# Mutating a minibinder against a Caenorhabditis NR LBD domain-containing protein

The surface that the binder covered on its target, an NR LBD (nuclear receptor ligand-binding domain) protein from Caenorhabditis, was mostly helical. It brought together the start of the chain, a nearby stretch of loop and helix, and the C-terminal region, with charged and polar groups scattered among many hydrophobic side chains.

Target sequence: MYTAVEFLINLDFMEELELEEKMLLLKNFAAKATLLFSSLRTSRAKSDRLTTPGGHEIVPDFLSTIFNVSLGFLRRIRSLLVNKLNELNITNEEFLLVTVILYCDTGAGALSEYAKDLITSRRTSYTSALFQYCQLTYQQTGLTRFTDLLSLCHVVNRNIEDIQALTTIVKMNMKISECKKLFEDII

Starting minibinder, 65 residues: SEKELNKAILAFIRIMLDIYKGFMVMAANIILEKRSSPSMRKLAREILKIYGEGEKRLKKLEAEV

All structures and binding effects here were computed, and experiments would be needed to confirm them. Each variant was made from the best design so far, called the baseline, and compared with it. The starting design could not be placed on the target with confidence.

## Phe23 to Tyr

Should binder Phe23 become Tyr, the prediction ran, recognition of the target would deteriorate. The mutation added a hydroxyl to an aromatic ring in the binder's first helix. Neither design had a reliable pose, so contacts could not explain the decline. Phe23 was kept.

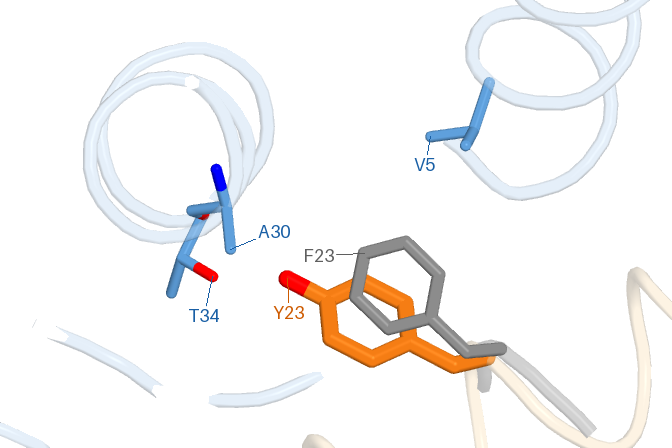
Phe23 to Tyr, with the old side chain in gray, the new one in orange and target Val5, Ala30 and Thr34 in blue. Dashes in these pictures mark polar contacts in a single prediction; some don't hold up in repeat predictions, and the text doesn't count them.

## Met26 to Leu and Glu46 to Met

For the variant with Met26 to Leu and Glu46 to Met, predicted binding deteriorated. A branched side chain replaced a flexible one in the first helix, and the second helix lost a negative charge. The placement remained uncertain, and neither mutation could be singled out. Both were dropped.

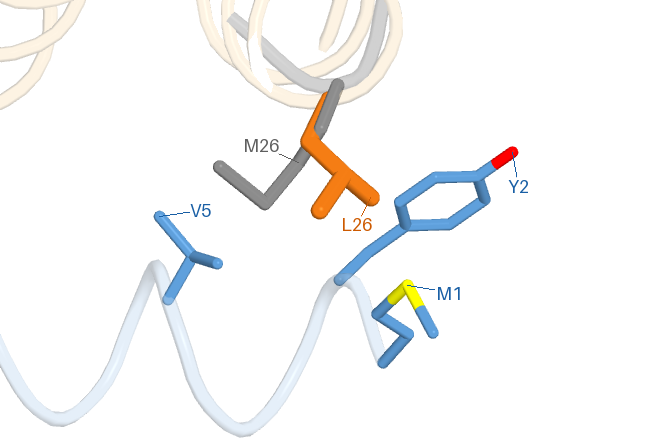
Met26 to Leu with target Met1, Tyr2 and Val5, the old binder laid onto the new pose.

## Arg57 to His

Arg57 to His was expected to leave the binder less able to bind the target. Histidine offered this second-helix position less reach and usually no positive charge. With no dependable pose before or after, no particular lost contact could be identified. Arg57 stayed.

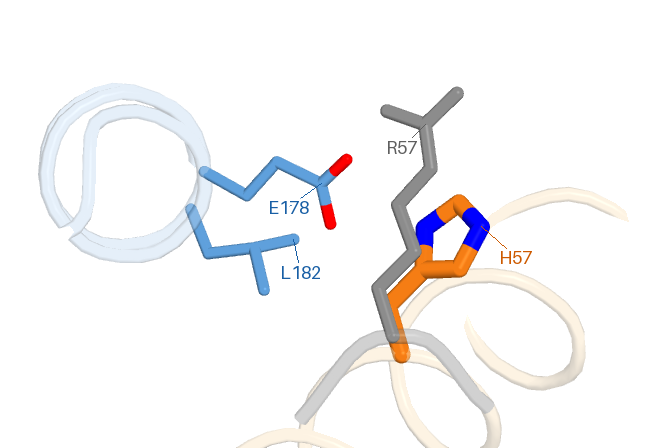
Arg57 to His with target Glu178 and Leu182.

## Ile19 to Leu

Ile19 to Leu gave a binder predicted to be about as tight as the baseline. The exchange preserved size and hydrophobicity in the first helix and left the binder's position unresolved. It was not carried forward.

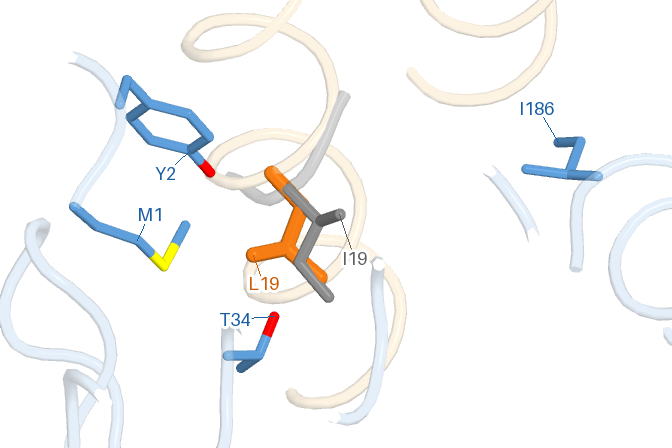
Ile19 to Leu with target Met1, Tyr2, Thr34 and Ile186.

## Ile19 to Tyr

Ile19 to Tyr seemed roughly neutral for computed binding. Unlike the baseline, this variant had a defined pose, in which Tyr19 rested against target Thr34 and Ile186. The position apparently had room for an aromatic ring, but those contacts brought no clear advantage, and Ile19 remained.

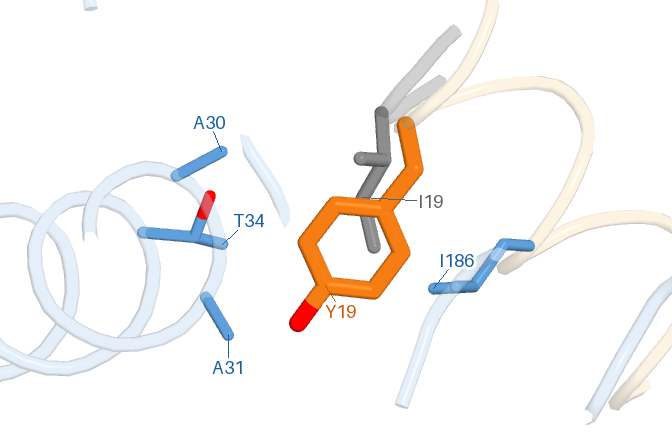
Ile19 to Tyr with target Ala30, Ala31, Thr34 and Ile186.

## Met26 to Glu and Ser37 to Thr

The variant with Met26 to Glu and Ser37 to Thr showed better predicted binding. Where the baseline had lacked a trustworthy pose, binder Glu26 now lay against target Thr3 and Val5, hydrogen bonding to Thr3 and to the backbone of Ala4 and Val5. A carboxylate plausibly suited the exposed backbone NH groups at the start of this target helix.

Thr37, in the loop between the binder's helices, only grazed target Glu15. Although Glu26 had the more extensive contacts, neither mutation was tested alone. Both entered the new baseline.

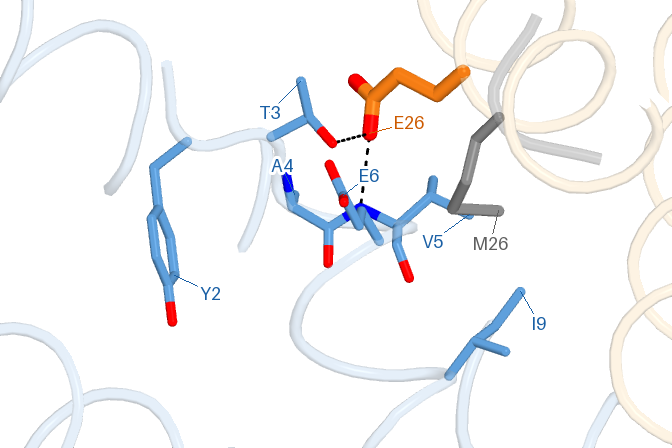
Met26 to Glu with target Tyr2, Thr3, Ala4, Val5, Glu6 and Ile9.

## Leu5 to Ala and Phe23 to Met

With Leu5 to Ala and Phe23 to Met, recognition of the target was predicted to deteriorate sharply. In the baseline's first helix, Leu5 had touched target Phe67 and Asn173, while Phe23 had sat against target Val5 and Ala30. The variant could no longer be placed reliably. Trimming one side chain and removing the other's ring may have loosened hydrophobic packing at well-separated sites, though their shares were unknown. The baseline stood.

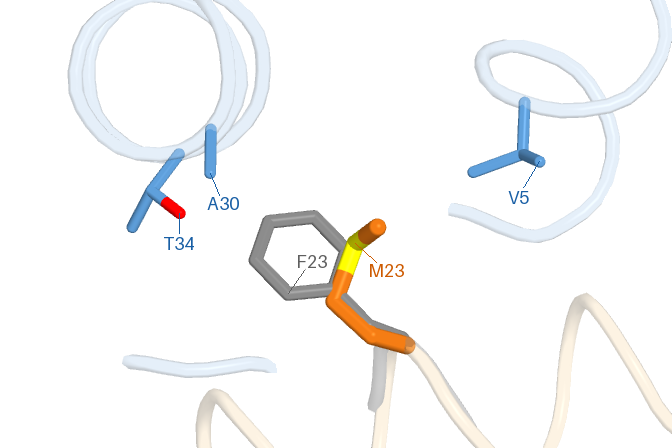
Phe23 to Met with target Val5, Ala30 and Thr34.

## Phe12 to Leu and Leu43 to Ser

For the variant with Phe12 to Leu and Leu43 to Ser, modelled binding fell steeply. Phe12, in the first helix, had nestled among target Leu63, Leu166, Val170 and Phe183. Leu43, in the second, had covered target Ile9, Leu19, Lys22, Met23 and Leu26. Both sites were largely nonpolar, so a smaller leucine in one and a short, polar serine in the other probably filled them poorly. The pose became uncertain, and the pair was discarded.

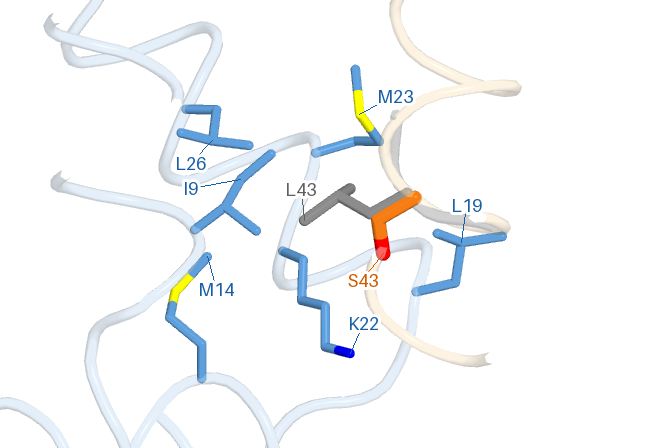
Leu43 to Ser with target Ile9, Met14, Leu19, Lys22, Met23 and Leu26, the variant laid onto the earlier design's pose.

## Ala11 to Asp and Glu26 to Lys

Ala11 to Asp with Glu26 to Lys was expected to leave the binder far less able to bind the target. Binder Ala11 had lain against target Phe62, an unpromising neighbour for a carboxylate. Lysine at position 26 reversed the charge and could not accept hydrogen bonds from the target's backbone as Glu26 had. Either mismatch might explain why no reliable pose emerged, and neither mutation was kept.

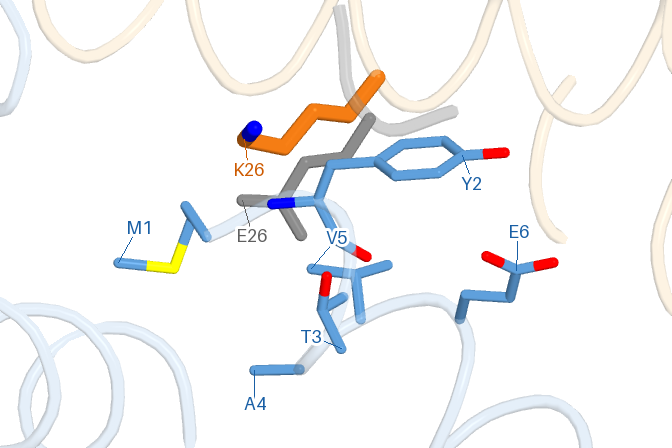
Glu26 to Lys with target Met1, Tyr2, Thr3, Ala4, Val5 and Glu6.

## Leu43 to Lys and Leu61 to Met

Leu43 to Lys with Leu61 to Met gave a binder predicted to be much looser than the baseline. Binder Leu43 had occupied the hydrophobic patch around target Leu19, Met23 and Leu26, and Leu61, late in the second helix, had touched target Cys179. The variant had no well-defined placement and was set aside.

Burying a positive charge beside target Lys22 was a plausible cause. Both variants that made position 43 polar fared badly, although each carried another mutation.

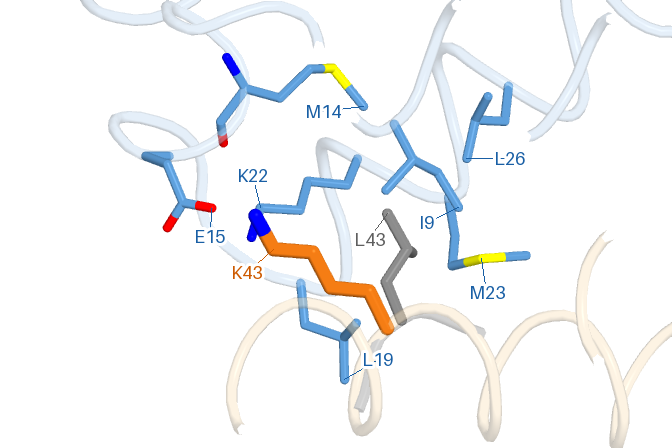
Leu43 to Lys with target Ile9, Met14, Glu15, Leu19, Lys22, Met23 and Leu26, the variant laid onto the earlier design's pose.

## Val25 to Asp and Glu33 to Lys

Val25 to Asp with Glu33 to Lys seemed to help computed binding. Neither first-helix position had made a lasting contact with the target, and Asp25 still made none. Lys33, however, formed a salt bridge with target Glu6, turning a possible repulsion into an attraction. Elsewhere, binder Ile50 gained packing against target Met23, while binder Met16 lost contact with target Phe183. The salt bridge offered a likely explanation but was not isolated. Both mutations joined the baseline.

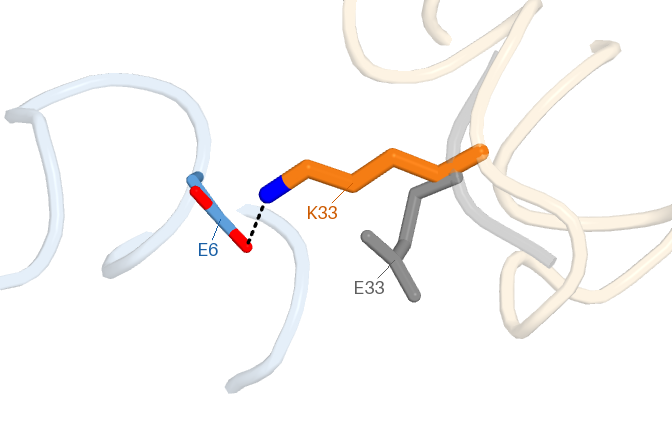
Glu33 to Lys with target Glu6.

## Ser1 to Gly

The Ser1 to Gly variant showed essentially unchanged predicted binding. Neither residue at the binder's N-terminus engaged the target consistently. A distant contact between binder Leu61 and target Glu178 disappeared without evident cost. Ser1 was retained.

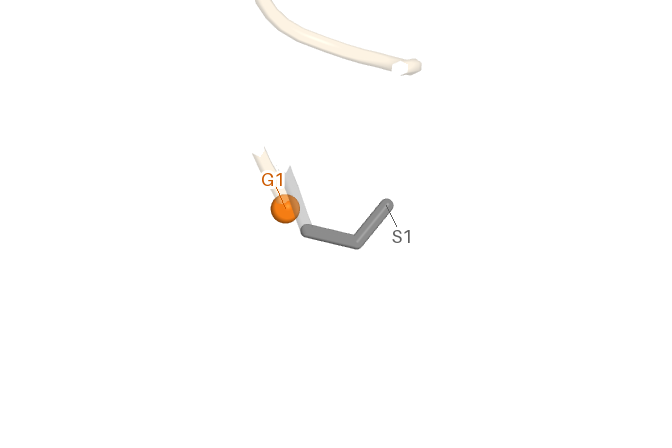
Ser1 to Gly, with no target residue near enough to be drawn.

## Ser39 to Thr

Should Ser39 become Thr, recognition of the target was expected to deteriorate. At the start of the second helix, Ser39 had hydrogen bonded to target Glu15 and Lys22, whereas Thr39 held no persistent contact. Threonine kept the hydroxyl, but its extra methyl group may have hindered that arrangement. Farther along, binder Leu58 lost target Leu182, and binder Leu61 exchanged target Glu178 for Phe183. Ser39 stayed.

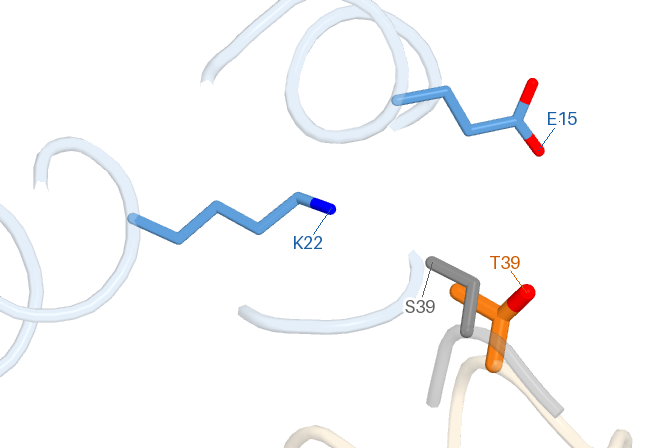
Ser39 to Thr with target Glu15 and Lys22.

## Ser36 to Lys

For the Ser36 to Lys variant, predicted binding improved greatly. Ser36, in the binder's loop, had had no regular partner, but the longer lysine hydrogen bonded to target Asn10, and the pose shifted. Binder Phe12 picked up packing against target Leu63, and binder Ile13 against target Cys179 and Leu182. Meanwhile, binder Glu26 gave up its contacts with target Thr3 and its hydrogen bond to the Ala4 backbone.

The gain belonged to this single mutation, though it probably reflected the reseated hydrophobic face as well as the new hydrogen bond. The variant became the baseline.

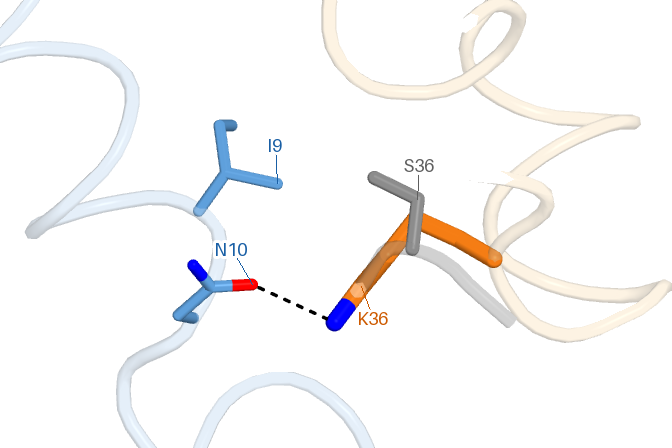
Ser36 to Lys with target Ile9 and Asn10, the old binder laid onto the new pose.

## Ala11 to Leu and Lys36 to Gln

Ala11 to Leu with Lys36 to Gln was predicted to leave the binder far less able to bind the target. Leu11 reached target Pro60 as well as Phe62, but Gln36 lacked the hydrogen bond to target Asn10 and merely brushed Glu6. The pose moved again. Binder Ile15 gained target Thr52 and binder Leu43 gained target Ile9, while binder Ile9 lost target Phe67 and Asn173, and binder Ile13 lost target Met174.

Added bulk at position 11, loss of the loop contact, or both may have displaced the first helix. Ala11 and Lys36 were kept.

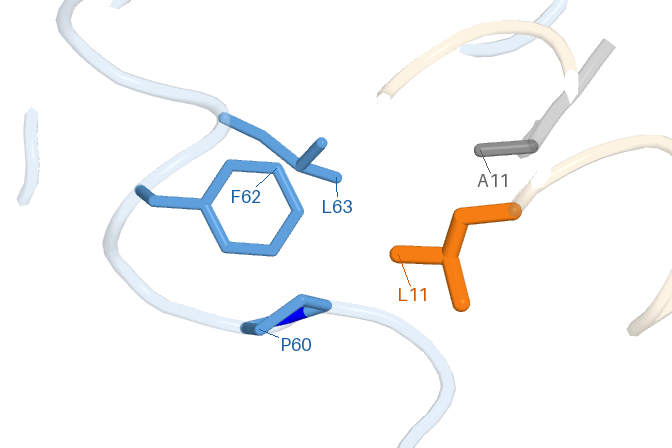
Ala11 to Leu with target Pro60, Phe62 and Leu63.

## Ser39 to Thr alongside Lys36

Ser39 to Thr, now evaluated with Lys36 present, gave a binder predicted to be about as tight as the baseline. Here Ser39 had hydrogen bonded only to target Glu15. Thr39 lost that bond and lightly touched target Leu19 and Lys22, while binder Met40 parted from target Met14. The mutation may have cost less than before because serine no longer had a bond to Lys22 to lose. It was not adopted.

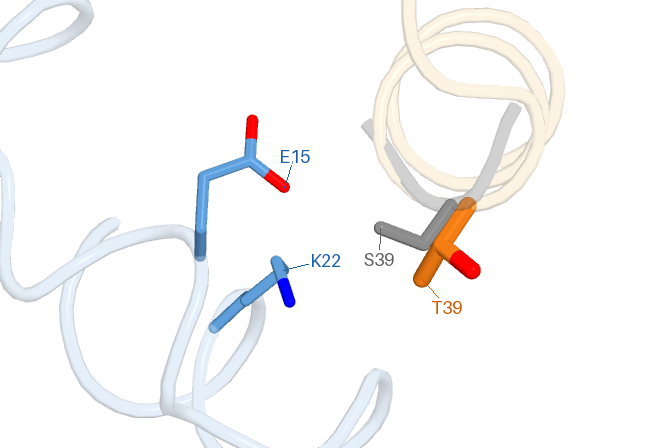
Ser39 to Thr shown with target Glu15 and Lys22.

## The resulting design

The best design was the Ser36 to Lys variant, which also carried Val25 to Asp, Met26 to Glu, Glu33 to Lys and Ser37 to Thr. Its predicted binding was far better than that of the starting design, and its interface was modelled with confidence.

Final sequence: SEKELNKAILAFIRIMLDIYKGFMDEAANIILKKRKTPSMRKLAREILKIYGEGEKRLKKLEAEV

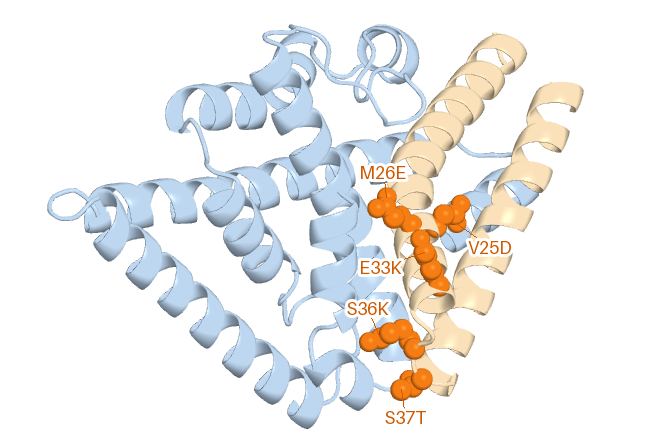
The whole final complex, with the target in pale blue, the binder in pale orange and side chains that differ from the start as orange spheres.

## What the predictions favored

The predictions favored a broad hydrophobic face spanning both binder helices. In the final model, aromatic Phe12 sat among target Leu63, Leu166, Thr167, Val170 and Phe183, and aromatic Phe23 among target Val5, Leu26, Phe29, Ala30 and Ala33. Aliphatic Leu43 covered the patch around target Met23, Leu5 met target Phe67, and small Ala11 fitted against target Phe62. Much of the evidence for these preferences came from paired mutations.

Around that face, the predictions favored polar side chains matched to nearby target groups: Glu26 at the target's N-terminal backbone, a long Lys36 reaching Asn10, and the small hydroxyl-bearing Thr37 and Ser39 beside Glu15. Positive charges suited the target's acidic spots. Binder Arg57 paired with target Glu178 and Asp185, which in hindsight may explain the result with histidine. Target Glu6 ended up paired with binder Lys34 rather than Lys33, so a nearby lysine may have mattered more than its exact position.

The changes to avoid, on these predictions, were shrinking binder Leu5 or Phe12, replacing Phe23 with Tyr or Met, making position 43 polar, adding charge or bulk at 11, reversing the charge at 26, and giving up the long basic side chains at 36 and 57.